Substitutions in a nanobody against a bacterial acetyltransferase

The target was a bacterial acetyltransferase (GNAT) family protein, with this sequence: MNYTLTTIRDSPHLRAQLGPLDNEGWPPFMTNDPVADKHWPFLCETLPQYQLMLSNKENQVIAAGYTVPLYWDGTIEGLPESWEDALIQGTTPHQNRKPNTLSALAIVIRPSFRGQKLSTQIVQGMRALAQHYGYTSLIAPVRPSLKSRYPLIPMEDYIRWTREDGLPFDPWMRVHARLGARILKVAPRSMVIPGTVQDWERWSGMKLPQSGAYIIPEALVPLELSHERNEGIYIEPNVWMQHQIS

The starting nanobody, numbered sequentially along its chain, was: QVQLQESGGGLVQAGSSLRLACAATGSISSFILMGWYRQAPGKQRGMVAIIRRDDYTYYADSVKGRFTISRDNAKNTVYLQMNSLKPEDTATYYCHAEDTTRVGGRLDLEDYWGQGTQVTVSS

This is the structural model for those sequences.
């Protein structure tokens, strides 16, 4: 193990590296979710013990894993509605319910360090964090890594694609499955990202000269664009997966 | 200001059908999505069905094949046709809509909820 796994709470001197790392790790449109704009700042400020970082011997942060604690009754129906809902639940004070579950929100890997299974190490770290706090589950609203190559296939169909060995077709879902996670359900409105036509041209690097559905780089489903409304709406589905911890 | 008003709830026997309607005071063709959620006593509110502005629909697994969401832009109404009702469908059903709003130089999101209509399915 050449890298050190830590948290913002235990290694606060590394926190300043997260902003640049996050900017490198996301498609441009993904950082424009209005719910995230409201609630993300509270992750690092109020939940530093839940935010994982992987650093090398030079104290460079090369990967991060973001999580929130929440209450979950263990049923499909009781899952957070979405990635956005998990973020809101985890960053909003709870008066009456003690957390029992850790929800993953994001894993970011510095591009020059991809291909070293660092995302697997971060998931294992999230499982260990859930165990450390005595939580019963780690749940994740998984963004399947190859779904953007099949943007016209509904997510509910895509998640049933399997290899001959029975594991998920999608490589990122397969990493979770190899660690023992199971698929629970599709969250069909996991992130909603609005923008003007100009915003979407800037974020995609494409000219978008007419109304219609567009396939945008790295998007999991088509973008709906209306010149009449000067509006592009991206509604991303994700896949709830569960790691049972205790 | 946007208001959503549900109707069509009631008490029915298992196996029956009901049709819920949600009338809006604004044009429903401008909302980016509308949907139906339900909440039984002691349970969390859960999604039942969503219809997006581009007519894509999604259903909770528990209602697939029995429920159908649709909309009529001319009547400014979203419907939930509920067939083969079961006692476990008993809940308060809420209409939901989501739209964009302008906050300074960017688009933000705003959601609206109805007050709910009761559906009770006896065995």
């Amino acid at each position: 193990m050449n890298y050190t796994l830590t948290t913002i709470r235990d290694s606060p001197h590394l926190r300043a590296q997260l902003g640049p790392l996050d900017n490198e790790g996301w498609p441009p449109f993904m950082t424009n979710d209005p719910v995230a704009d409201k609630h993300w700042p509270f992750l690092c400020e109020t939940l530093p013990q839940y935010q994982l970082m992987l650093s090398n011997k030079e104290n460079q942060v090369i990967a991060a894993g973001y999580t929130v604690p929440l209450y979950w009754d263990g049923t499909i129906e009781g899952l957070p509605e979405s990635w956005e809902d998990a973020l809101i639940q985890g960053t909003t004070p709870h008066q009456n319910r003690k957390p029992n579950t850790l929800s993953a929100l994001a894993i970011v890997i510095r591009p020059s360090f991809r291909g070293q299974k660092l995302s697997t190490q971060i998931v294992q770290g999230m499982r260990a964090l859930a165990q450390h706090y005595g939580y019963t589950s780690l749940i994740a609203p998984v963004r399947p890594s190859l779904k953007s190559r099949y943007p016209l296939i509904p997510m509910e169909d895509y998640i049933r694609w399997t290899r001959e060995d029975g594991l998920p077709f999608d490589p990122w879902m397969r990493v979770h499955a190899r660690l023992g996670a199971r698929i629970l359900k599709v969250a069909p409105r996991s992130m909603v990202i609005p923008g003007t036509v100009q915003d979407w041209e800037r974020w995609s690097g494409m000219k978008l000269p007419q109304s219609g559905a567009y396939i945008i780089p790295e998007a999991l489903v088509p973008l709906e664009l209306s010149h009449e409304r000067n509006e592009g709406i991206y509604i991303e589905p994700n896949v709830w997966m569960q790691h049972q911890i205790s | 200001q946007v208001q959503l008003q549900e109707s069509g709830g009631g008490l029915v026997q298992a196996g029956s059908s009901l049709r819920l309607a949600c009338a809006a005071t604004g044009s429903i063709s401008s909302f980016i999505l509308m949907g139906w959620y339900r909440q039984a006593p002691g349970k969390q509110r859960g999604m039942v069905a969503i219809i997006r502005r581009d007519d894509y629909t999604y259903y909770a697994d528990s209602v697939k094949g029995r429920f159908t969401i649709s909309r009529d832009n001319a009547k400014n109404t979203v419907y939930l046709q509920m067939n083969s009702l079961k006692p476990e469908d008993t809940a308060t059903y809420y209409c939901h809509a989501e739209d964009t709003t302008r906050v300074g130089g960017r688009l933000d999101l705003e959601d609206y909820w109805g007050q709910g209509t009761q559906v009770t399915v006896s065995s």

All structures and outcomes here are computed predictions, and none has been tested by experiment.

The first trial was I32Y, in CDR1, where isoleucine packed against the target's Ile233. The variant's predicted affinity was far below that of the starting design, which remained the parent. No reliable pose emerged for it. A large, hydroxyl-bearing ring may have been too much for a spot suited to a compact hydrophobic side chain.

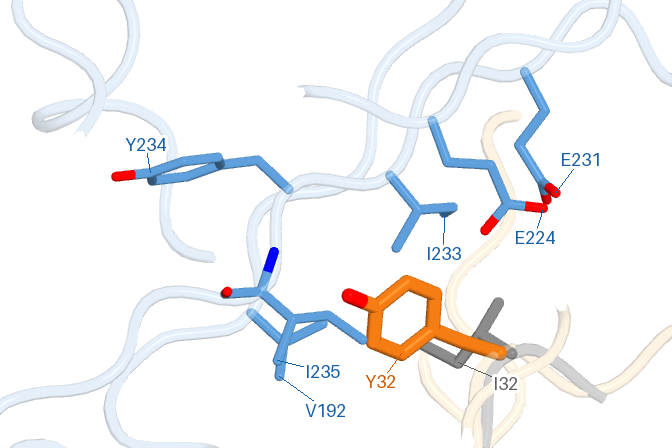
I32Y laid onto the parent's pose near the target's Val192, Ile233 and Ile235, with the old side chain gray, the new one orange and target residues blue. In every panel, a dashed line is a polar contact in that particular model; some don't hold up in repeat predictions, and the text doesn't count them.

Next came R102K, in CDR3, where arginine only grazed the target's Thr196, Arg229 and Asn230. The predicted outcome was a large loss of affinity, and arginine was kept. The variant could not be placed with confidence. Lysine preserves the charge, and such faint contacts did not explain the result.

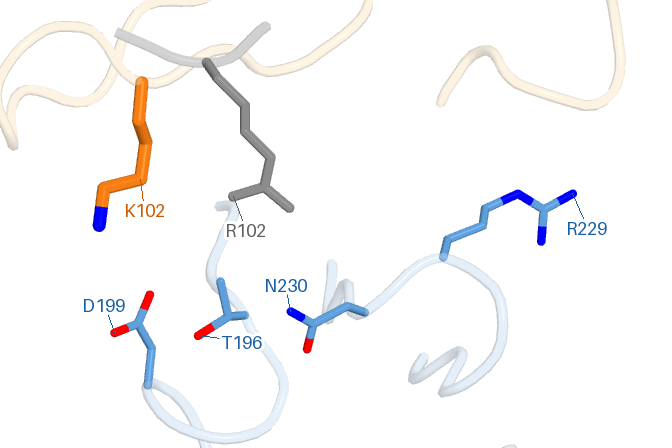
R102K laid onto the parent's pose near the target's Thr196, Arg229 and Asn230.

D54Y replaced a CDR2 aspartate that sat close to the like charge of the target's Glu224. The variant was predicted to bind much less strongly and was dropped. Its position on the target was uncertain. Any relief from charge repulsion was perhaps outweighed by the bulk of tyrosine.

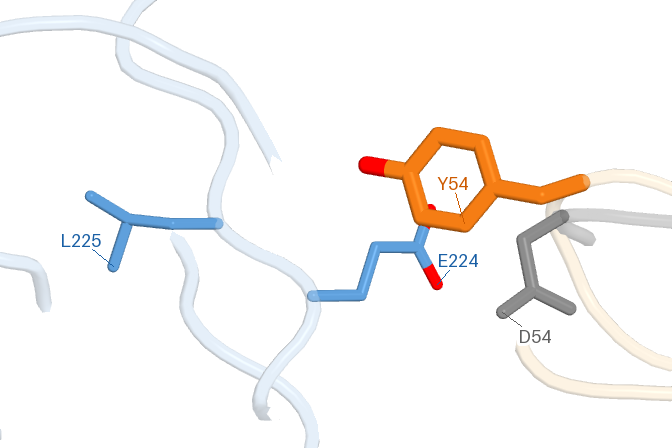
D54Y laid onto the parent's pose near the target's Glu224 and Leu225.

E98L removed a CDR3 glutamate that formed a salt bridge with the target's Arg189. It tightened the predicted hold on the target, and the variant became the parent. Leu98 packed against the target's Val192. Elsewhere, the binder's Leu33 lost contact with Arg189, and its Asp99 no longer lay near the target's negative Glu231. Hydrophobic packing and reduced repulsion may together have been worth more than the salt bridge, which must pay for stripping water from its charges.

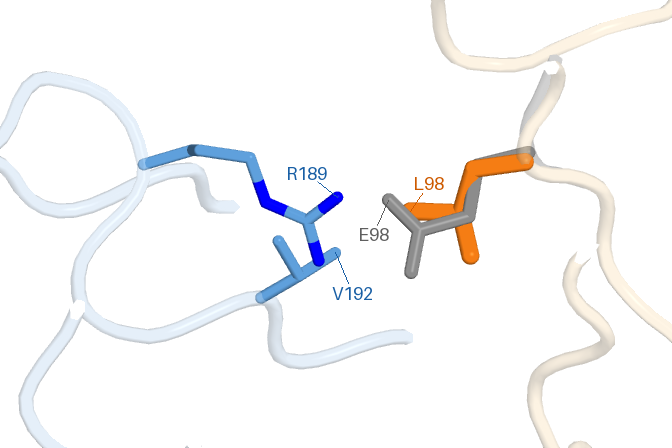
E98L beside the target's Arg189 and Val192.

Y58F took the hydroxyl off a CDR2 tyrosine that rested on the target's Pro188. In the model, binding fell sharply, so tyrosine stayed. Phe58 still met Pro188, although the binder's Leu107 lost the target's Thr196. Tyr58 had hydrogen-bonded to the backbone of the target's Val186 in the starting design, which suggested a role for the hydroxyl, but that bond was not evident in this parent.

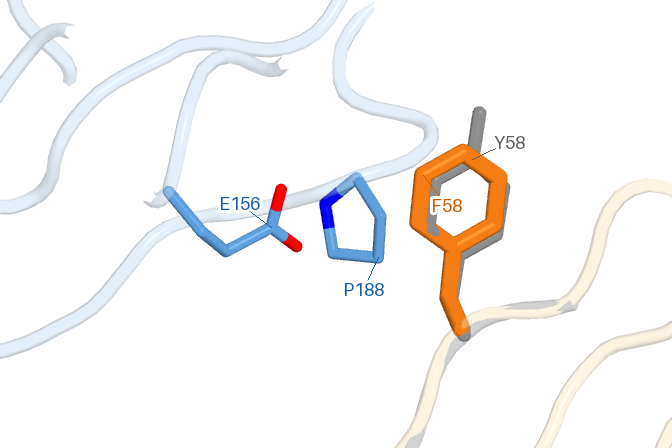
Y58F beside the target's Glu156 and Pro188.

R53K altered a CDR2 arginine that formed a salt bridge with the target's Glu231 and lay against its Arg229, despite their like charges. Predicted affinity was far lower than the parent's, and the substitution was discarded. No dependable pose was found. Positive charge alone seemed insufficient, perhaps because arginine's flat guanidinium group can both stack on another arginine and bond to a carboxylate.

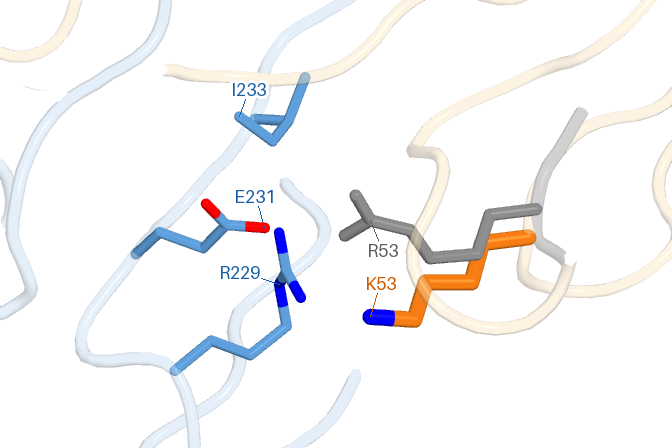
R53K beside the target's Arg229, Glu231 and Ile233.

Y56F changed a CDR2 tyrosine that just brushed the target's Pro154. The prediction was essentially no change in affinity, and the parent was retained. Phe56 made no consistent contact, and the backbone hydrogen bond from the binder's Ser29 to the target's Arg229 disappeared. The hydroxyl at this peripheral position apparently contributed little.

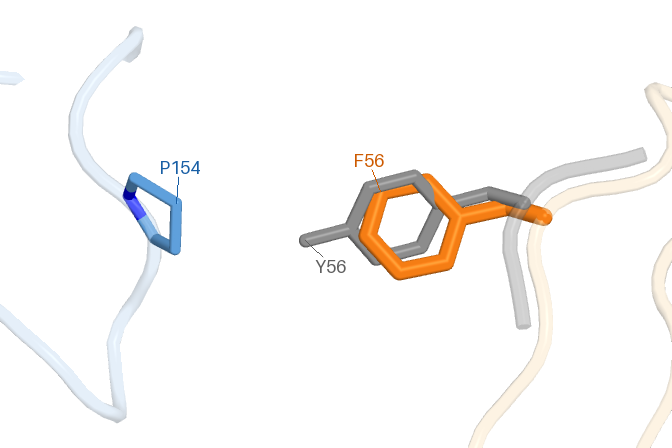
Y56F beside the target's Pro154.

S29V replaced that CDR1 serine, whose backbone bonded to the target's Arg229 in the parent. The variant was expected to bind far more weakly and was set aside. The pose shifted, Val29 had no lasting contact, and the binder's framework Arg38 lost its salt bridge with the target's Glu77. Since Y56F had shed the same backbone bond without evident cost, a likelier cause was that branched valine disturbed the loop.

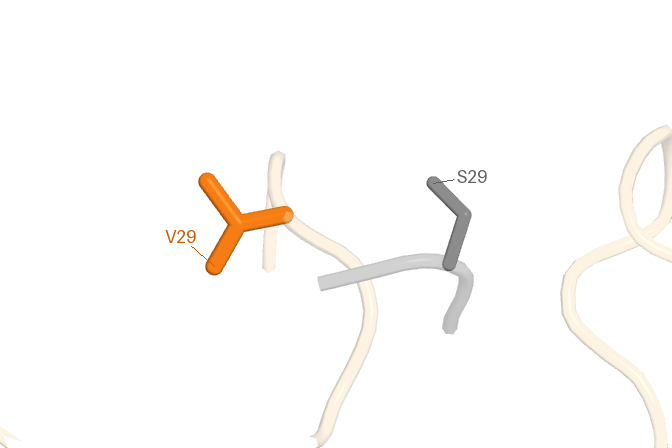
S29V, with the parent laid onto the variant's pose and no target residue near enough to draw.

L107P changed a CDR3 leucine that lay along the target's Pro194, Gly195 and Thr196. It left the modelled hold much looser, and leucine was kept. Pro107 still touched Pro194 and Gly195 but not Thr196. Proline's shorter reach and constrained backbone probably fitted this target loop less well.

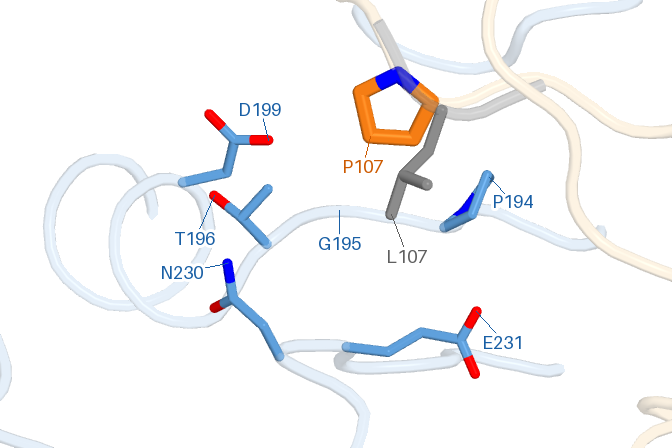
L107P beside the target's Pro194, Gly195 and Thr196.

R53E reversed the charge of the CDR2 arginine that met the target's Arg229 and Glu231. According to the model, binding dropped steeply, and the parent stood. The nanobody took a different pose, with no persistent contact from Glu53. Glutamate might have paired with Arg229, but it would also have repelled Glu231. Together with R53K, this pointed to a need for arginine itself.

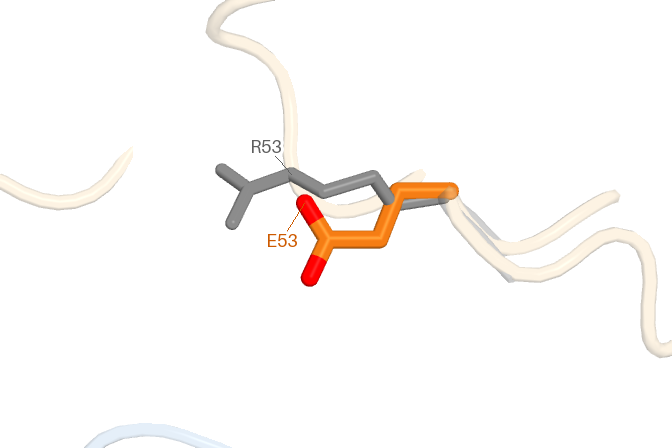
R53E, with the parent laid onto the variant's pose and no target residue near enough to draw.

R52F exchanged a CDR2 arginine that packed against the target's Ile235. Predicted affinity was higher, and this variant, E98L+R52F, became the parent. Phe52 kept the Ile235 contact, while the binder's Ile32, Leu33 and Tyr58 gained packing with the target's Ile235, Arg189 and Glu156, respectively. The binder's Ser29 bond and Arg53 packing to the target's Arg229 were lost. An uncharged ring plausibly suited the hydrophobic isoleucine better than an arginine with no salt bridge there.

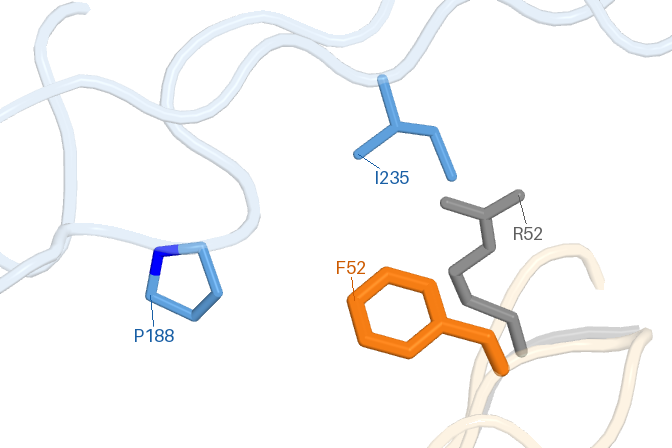
R52F beside the target's Pro188 and Ile235.

L109F enlarged a CDR3 leucine nestled among the target's Pro34, Val192 and Pro194. The computed outcome was a large loss of affinity, so leucine stayed. The variant had no trustworthy pose. Both side chains are hydrophobic, so the rigid ring's size or shape was the likely difficulty.

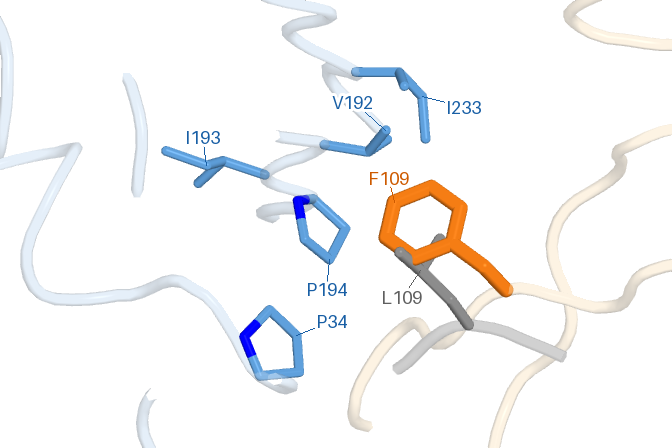
L109F beside the target's Pro34, Val192 and Pro194.

D54T returned to the CDR2 aspartate near the target's Glu224. The variant was predicted to bind more strongly and became the parent. Thr54 packed against Glu224, the binder's Ile32 gained the target's Val192, and its Leu107 lost a contact with the target's Glu231. Threonine presumably removed the repulsion without bringing the bulk of tyrosine.

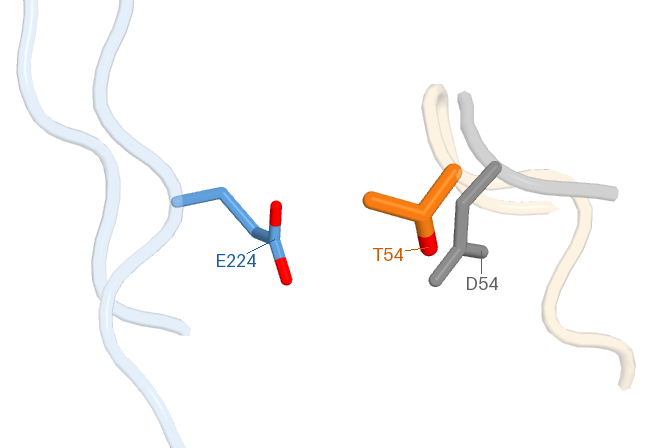
D54T beside the target's Glu224.

T100S trimmed a methyl group from a CDR3 threonine that both hydrogen-bonded to and packed against the target's Glu231. It left the predicted hold about as it was and was not carried forward. Ser100 kept the bond but not the packing. The binder's Met47 and Leu107 gained contacts with the target's Glu81 and Glu231, respectively, while its Ile32 lost the target's Val192. The methyl group seemed dispensable with the hydroxyl still in place.

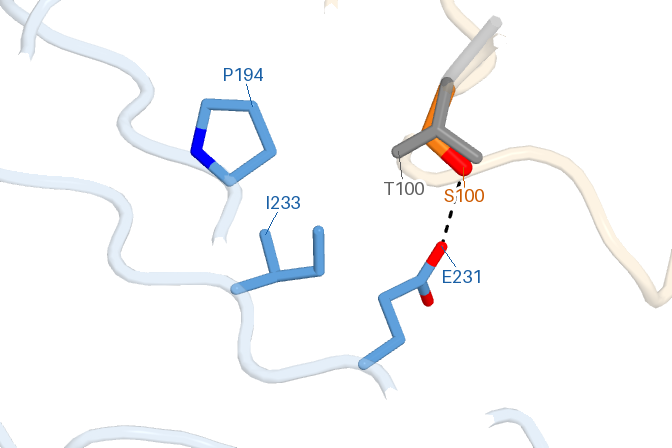
T100S beside the target's Pro194, Glu231 and Ile233.

The best design overall was E98L+R52F+D54T, with a confidently modelled interface and predicted binding far better than at the start. Its sequence was: QVQLQESGGGLVQAGSSLRLACAATGSISSFILMGWYRQAPGKQRGMVAIIFRTDYTYYADSVKGRFTISRDNAKNTVYLQMNSLKPEDTATYYCHALDTTRVGGRLDLEDYWGQGTQVTVSS

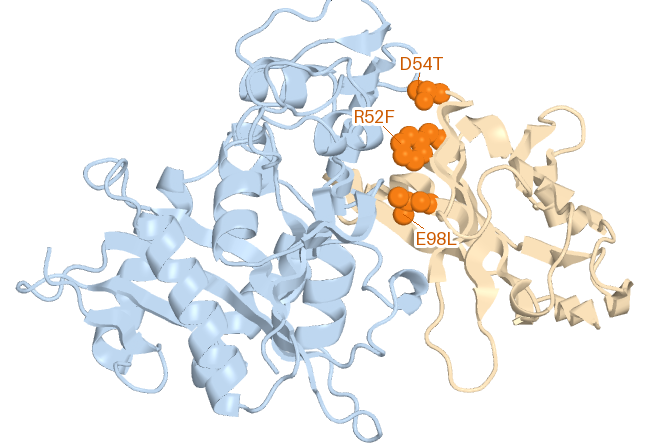
The final complex, with the target pale blue, the binder pale orange and the side chains that differ from the start as orange spheres.

The predictions favored well-fitted hydrophobic side chains over the target's Val192, Pro194, Ile233 and Ile235, supplied by the binder's Ile32, Phe52, Leu98, Leu107 and Leu109. Against the target's acidic Glu224 and Glu231, they favored arginine at binder position 53, a small neutral residue at 54, and threonine or serine at 100. They also favored keeping the binder's Tyr58, which bonded to the backbone of the target's Val186 in the final model, along with its Ser29 and Arg102, for less clear reasons. They weighed against aromatic rings at binder positions 32, 54 and 109, proline at 107, negative charge facing the target's glutamates, and treating lysine as a safe stand-in for arginine.